A lone tyrosine stands out on one face of the glycine cleavage system H protein of Escherichia coli, in a patch of strands, loops and helix where acidic and hydrophobic side chains mingle. This protein is our target, and the binder is a nanobody. All structures and binding outcomes here come from a prediction model, not from measurement.

The target sequence: MSNVPAELKYSKEHEWLRKEADGTYTVGITEHAQELLGDMVFVDLPEVGATVSAGDDCAVAESVKAASDIYAPVSGEIVAVNDALSDSPELVNSEPYAGGWIFKIKASDESELESLLDATAYEALLEDE

The starting nanobody: QVQLQESGGGLVQAGGSLRLSCAASGFIFRRHSMGWYRQAPGKEREFVAWITIDGSTDYADSVKGRFTISRDNAKNTVYLQMNSLKPEDTAVYYCARERRRYGDTSLYWGQGTQVTVSS

This is the structural model for those sequences.
Amino acid sequence: MSNVPAELKYSKEHEWLRKEADGTYTVGITEHAQELLGDMVFVDLPEVGATVSAGDDCAVAESVKAASDIYAPVSGEIVAVNDALSDSPELVNSEPYAGGWIFKIKASDESELESLLDATAYEALLEDE
Amino acid sequence: QVQLQESGGGLVQAGGSLRLSCAASGFIFRRHSMGWYRQAPGKEREFVAWITIDGSTDYADSVKGRFTISRDNAKNTVYLQMNSLKPEDTAVYYCARERRRYGDTSLYWGQGTQVTVSS
């Protein structure tokens, strides 16, 4: 069973969301997702200031064997990206919930969080895959 | 959410021309390769044309020299110019985008637009 931190919210597309003290949300891909991809070689980061809708793809994670689009779990504005991933994409593998974060978003519709999975529901989704 | 909306289909006489458009939303258009497929009644969906992010193109043998795929990154639109149309080109034409999902090689599809070529 992959690590699924209890405090986070999850999308069906294997993104996690963490609410920060300033009210923004940090987004990355789960430990399960990085295991599916394998060794990361490149992360194509979104542009700060971009506006996205929930379900838009806005970044790309590319490994030695596969690439995957990364979807915005909620609608909002991209307010930060993890520039460390430009030189150290392997942080997505080694620290998916910490140094491997990908972008931060200021949510425009907080009600969309109700559609996200808690850790228990995400674990149930993983059992069915 | 990825959405693809085709337009421009219709009824045309053999030898005529049509231009299909595919309006795309829900993704960063310039970062994705896209294409066109078609499905005639009673047949499997078949490849027609593909355009990469750098503008390289590929075509099914049956349409080479008659069809031209192009893209406009400013308008988030892919086009299919279809010239010298034949009755065998009659089909529902689908815009497609690659779906990159952890090693999955499927496609996103639009709803399709009907092209009917009469003799």
């Amino acid at each position: 069973m992959s690590n699924v931190p209890a405090e986070l919210k999850y999308s069906k597309e294997h993104e996690w969301l963490r609410k920060e003290a300033d009210g923004t949300y940090t987004v990355g891909i789960t430990e399960h997702a990085q295991e599916l991809l394998g060794d990361m070689v490149f992360v194509d980061l979104p542009e700060v200031g971009a506006t996205v809708s929930a379900g838009d793809d806005c970044a790309v994670a590319e490994s030695v064997k596969a690439a995957s689009d990364i979807y915005a779990p909620v609608s909002g504005e991209i307010v930060a990206v993890n520039d460390a991933l430009s030189d150290s994409p392997e942080l997505v593998n080694s620290e998916p919930y910490a140094g491997g974060w990908i972008f931060k978003i200021k949510a425009s519709d907080e009600s969309e969080l109700e559609s996200l999975l808690d850790a228990t529901a995400y674990e149930a989704l993983l059992e069915d895959e | 959410q990825v959405q693809l909306q085709e337009s421009g289909g219709g009824l045309v006489q053999a030898g005529g021309s049509l231009r299909l458009s595919c309006a795309a939303s829900g993704f960063i258009f310039r970062r994705h390769s896209m294409g066109w497929y078609r499905q005639a009644p009673g047949k499997e969906r078949e490849f027609v044309a593909w355009i990469t992010i750098d503008g390289s193109t590929d075509y099914a043998d049956s349409v080479k020299g008659r069809f031209t795929i192009s893209r406009d990154n400013a308008k988030n639109t892919v086009y299919l110019q279809m010239n010298s149309l034949k009755p065998e080109d009659t089909a529902v034409y689908y815009c497609a985008r690659e779906r990159r999902r952890y090693g999955d090689t499927s496609l996103y599809w639009g709803q399709g637009t009907q092209v009917t070529v009469s003799s």

Residues are numbered sequentially along each chain, not by an antibody scheme. Each mutant is made from, and compared with, the best design so far, called the template.

What does I28H+R31H+R100I do to the binder's CDR1 and CDR3 loops? The starting nanobody has no reliable placement on the target, so the old residues have no contacts to read. The mutant comes out behind in the prediction. It is also unplaced, which leaves the reason unknown.

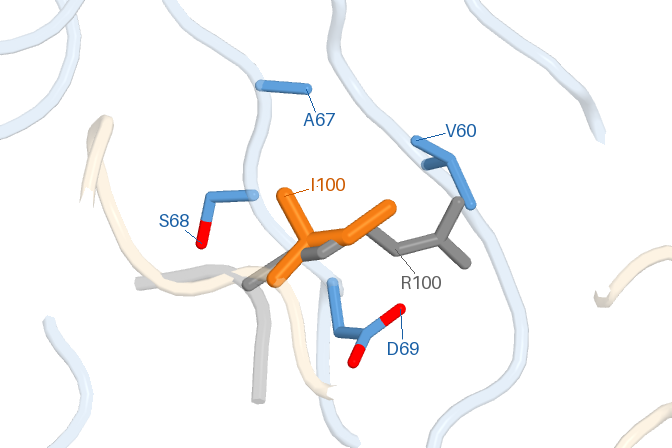
R100I near target Val60, Ala67, Ser68 and Asp69, with the old side chain gray, the new one orange and target residues blue. Only one of the repeated predictions is pictured each time, with dashes for its possible hydrogen bonds; some don't hold up in repeat predictions, and the text doesn't count them.

How about I53V+S56D+Y102F, which alters CDR2 and removes a hydroxyl from CDR3? Again the old residues have no known partners. The prediction puts this mutant about level, still without a settled position, and the template stays.

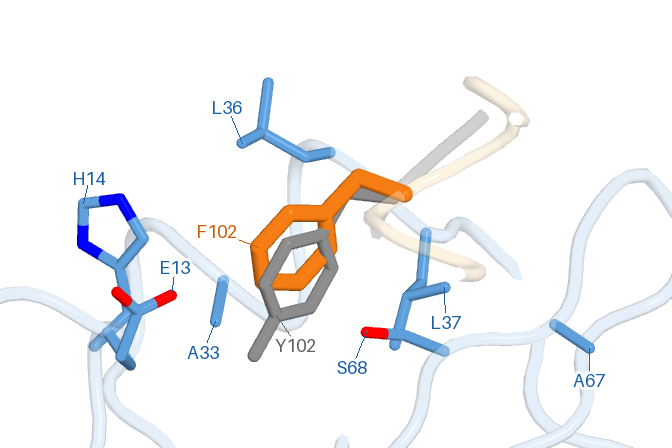
Y102F beside target His14, Ala33, Leu36 and Leu37.

What if Y102F has different company, in H32L+Y102F+D104E? Against the same unplaced template, this one comes out slightly behind. No dependable interface emerges to explain why.

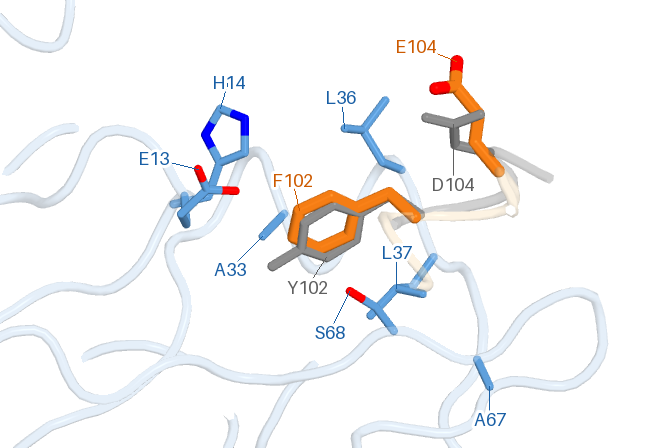
Y102F and D104E, with target Glu13, His14, Leu36 and Leu37.

What comes of G26Y+I28F, which puts aromatic rings at two CDR1 positions with no known contacts? It comes out ahead in the prediction and becomes the template. The nanobody now takes a definite position, although Tyr26 and Phe28 only graze target Asp57. Such light contact hardly explains the gain, and neither mutation can be credited alone.

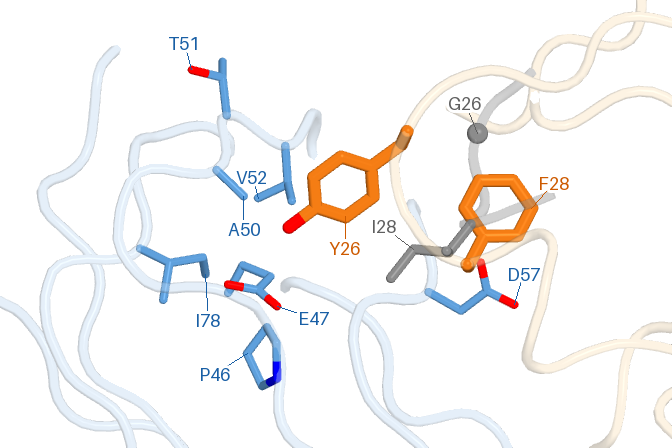
G26Y and I28F, with target Pro46, Glu47, Ala50 and Asp57.

How does CDR3 take R101Q+Y102Q? Binder Arg101 forms a salt bridge with target Glu13. Its neighbor Tyr102 rests against target His14, Ala33, Leu36, Leu37 and Ser68 and hydrogen-bonds to the Glu13 backbone. The mutant comes out far behind and loses its defined placement. Glutamine offers neither a charge nor a broad ring for that largely hydrophobic patch, so either loss could be responsible.

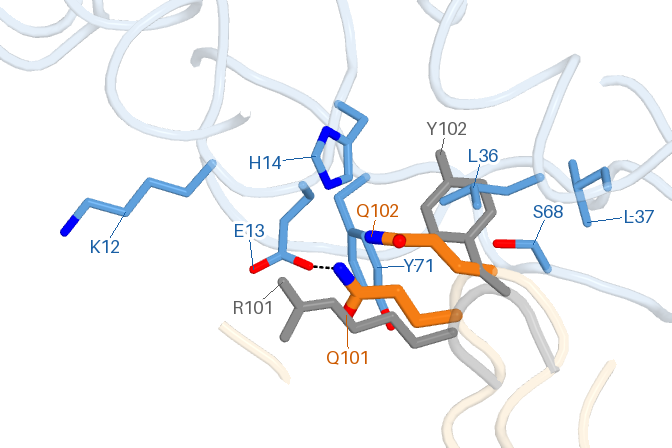
R101Q and Y102Q, with target Glu13, His14, Leu36, Leu37 and Tyr71.

What happens with F28K, which swaps the ring brushing target Asp57 for a positive charge? It probably comes out behind, and Phe28 stays. Lys28 lies against target Asp44, Cys58 and Ala59, making a salt bridge to Asp44 and a hydrogen bond to the Leu45 backbone. These attractive-looking contacts don't account for the result.

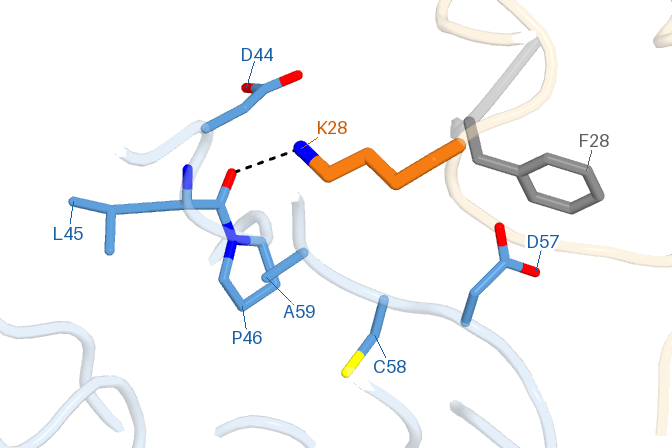
F28K among target Asp44, Leu45, Cys58 and Ala59.

And F28N+R30H+E98Y? Binder Phe28 and Arg30 only skim target Asp57 and Asp44, respectively, while Glu98 has no consistent partner. In the prediction the mutant comes out far behind, and it can no longer be placed reliably. The old contacts seem too faint to explain that; an effect on loop shape is one possibility.

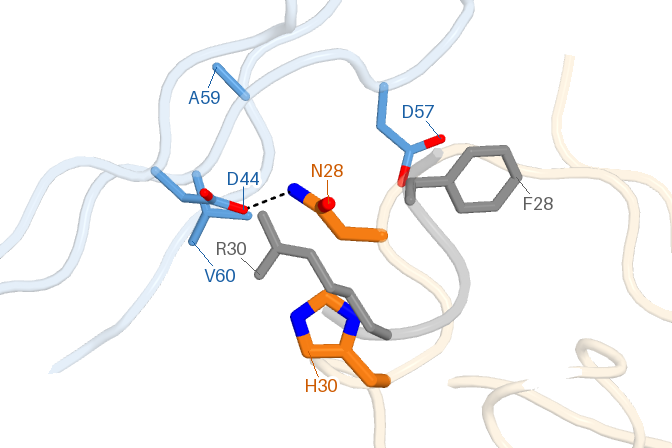
F28N and R30H, with target Asp44, Asp57, Ala59 and Val60.

Where does Y26S+R97Y land? Binder Tyr26 grazes target Asp57, and Arg97 forms salt bridges with target Asp57 and Asp69. The mutant comes out about even and is not kept. Both new residues hydrogen-bond to Asp57, and binder Phe28 and Arg99 gain contact with target Leu45 and Tyr71, respectively, perhaps offsetting the lost charge pairing.

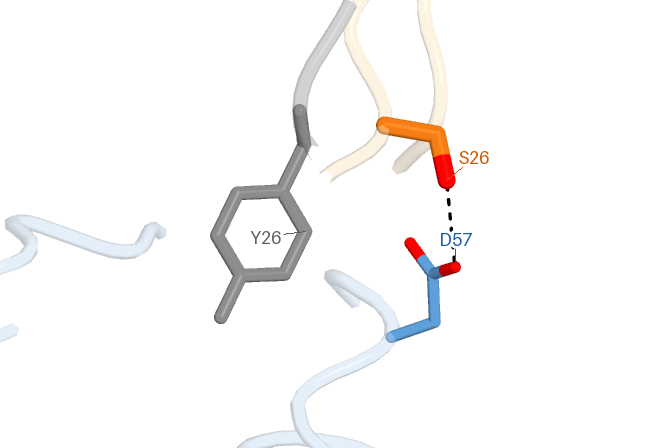
Y26S near target Asp57, with the old binder laid onto the new pose.

Does R31S+S106T make a difference? Binder Arg31 leans on target Asp44 in a salt bridge, whereas Ser106 makes no lasting contact. The prediction is roughly a tie, so the template stands. Ser31 hardly reaches Asp44, suggesting that the bridge is dispensable or that new hydrogen bonds from binder Tyr26 to the target backbone compensate.

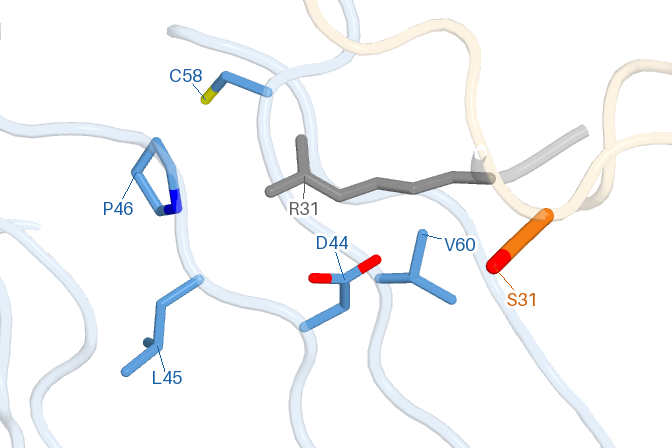
R31S, with target Asp44, Leu45 and Val60.

What about R31S+R100L+T105V? Besides removing that same bridge, it replaces binder Arg100, which touches target Val60, Ala67 and Ser68 and pairs with Asp69 through both charge and backbone. Thr105 has no regular partner. This mutant comes out far ahead, and all three mutations enter the template.

Ser31 now hydrogen-bonds to target Asp44, and Val105 remains without a stable contact. Leu100 lies along target Ala67, Ser68 and Asp69 and keeps the backbone pairing, while binder Tyr102 adds a backbone bond with Ala67. Leucine may let CDR3 fit this strand more closely. It is not tested alone, though, and isoleucine here was part of a losing mutant, so hydrophobicity is no guarantee.

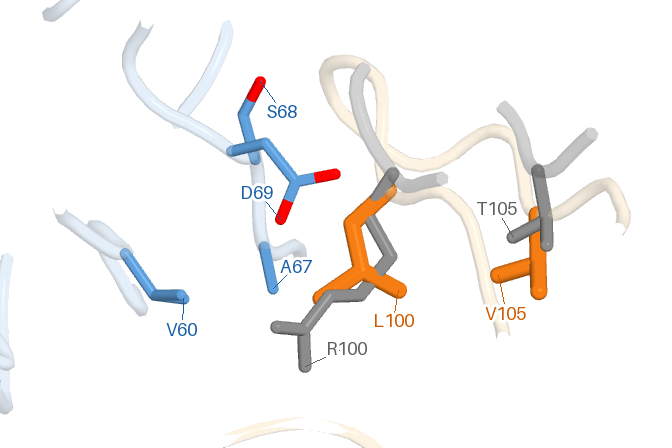
R100L and T105V, with target Val60, Ala67, Ser68 and Asp69.

How does Y26N+F28I+R101K fare? In the new template, binder Tyr26 meets target Asp57, and Phe28 covers Asp44, Cys58, Ala59 and Val60. Binder Arg101 engages Glu13, Ser68, Asp69 and Tyr71. The prediction puts the mutant behind. Asn26 makes only glancing contact, Ile28 reaches just Asp44 and Leu45, and Lys101 retains only the Glu13 salt bridge. Thinner packing is a plausible cause.

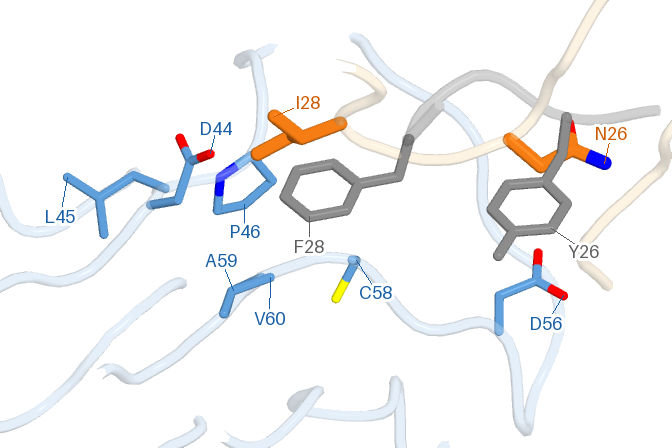
Y26N and F28I, with target Asp44, Leu45, Asp56 and Val60.

What does R101W do, trading that arginine's salt bridge and hydrogen bonds for a large ring? It comes out slightly ahead and is carried forward. Trp101 settles against target Glu13, His14 and Tyr71, the site's lone tyrosine. Packing beside those rings apparently repays the lost polar contacts, with little to spare.

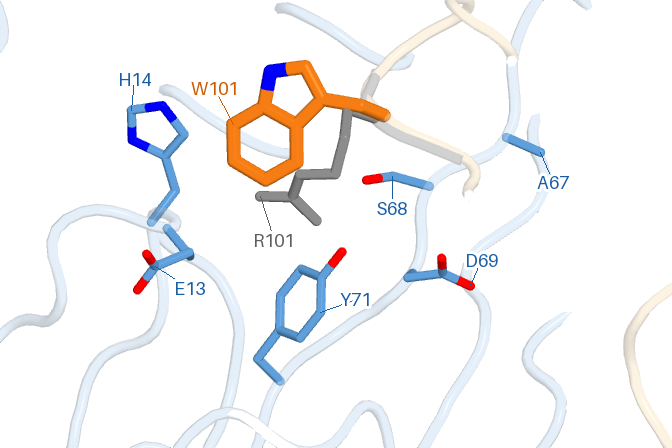
R101W among target Glu13, His14 and Tyr71.

What of R99H, at a binder position that only brushes target Asp69 and Tyr71? This comes out behind in the prediction. His99 hydrogen-bonds to Tyr71, but over in CDR1, Phe28 loses target Asp44, Cys58 and Ala59 as binder Phe29 makes new contacts. A local gain may have cost the other loop its fit.

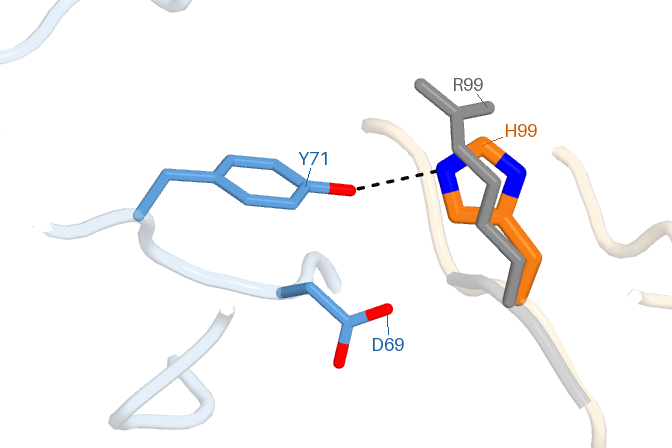
R99H beside target Asp69 and Tyr71.

What does F28I do on its own? Binder Phe28 now spans target Asp44, Leu45 and Pro46 as well as Cys58, Ala59 and Val60. The mutant comes out behind. Ile28 touches only Asp57, Cys58 and Ala59, suggesting that a smaller, branched side chain cannot cover both stretches at once.

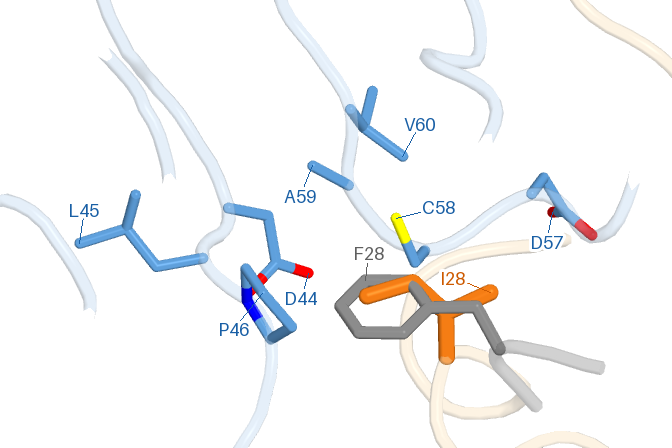
F28I, with target Asp44 to Pro46 and Asp57 to Val60.

How does Y26R+F28L+H32R compare? Binder Tyr26 skims target Asp56, Phe28 spans those same stretches, and His32 rests on and hydrogen-bonds to target Asp69. In the prediction, it comes out behind. Arg26 and Arg32 form salt bridges with Asp56 and Asp69, respectively, but Leu28 merely grazes Asp57. The added charge pairs seemingly cannot replace the ring's packing, though the mutations are not separated.

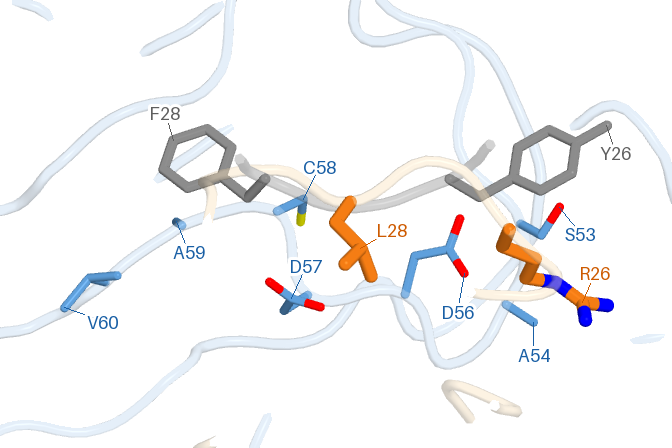
Y26R and F28L, with target Ser53, Asp56, Asp57 and Val60.

The best design overall carries G26Y+I28F+R31S+R100L+R101W+T105V. It comes out far ahead of the start in the prediction, with moderate confidence in its modelled interface.

Its sequence: QVQLQESGGGLVQAGGSLRLSCAASYFFFRSHSMGWYRQAPGKEREFVAWITIDGSTDYADSVKGRFTISRDNAKNTVYLQMNSLKPEDTAVYYCARERLWYGDVSLYWGQGTQVTVSS

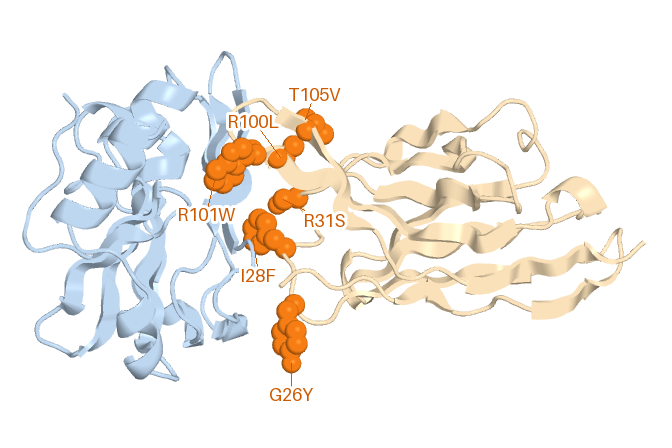
The final complex, with the target pale blue, the binder pale orange and side chains that differ from the start as orange spheres.

So what does this target want? The predictions favor aromatic packing from both CDR1 and CDR3. At binder position 28, phenylalanine spans the target's Asp44 to Pro46 and Cys58 to Val60 stretches. At 101, tryptophan against target His14 and Tyr71 is slightly preferred to arginine, and Tyr102 covers the target's helical patch of Ala33, Leu36 and Leu37. Binder Leu100, Tyr102 and Gly103 also pair their backbones with the target strand from Ala67 to Asp69.

Around this core, basic and polar binder residues meet the target's acids: Arg30 and Ser31 at Asp44, His32 at Asp69, and Arg97 at Asp57 and Asp69. Individual salt bridges often look replaceable, however. The predictions argue against giving up Phe28 for a charge or a smaller side chain, putting histidine at 99, or turning both 101 and 102 into glutamine.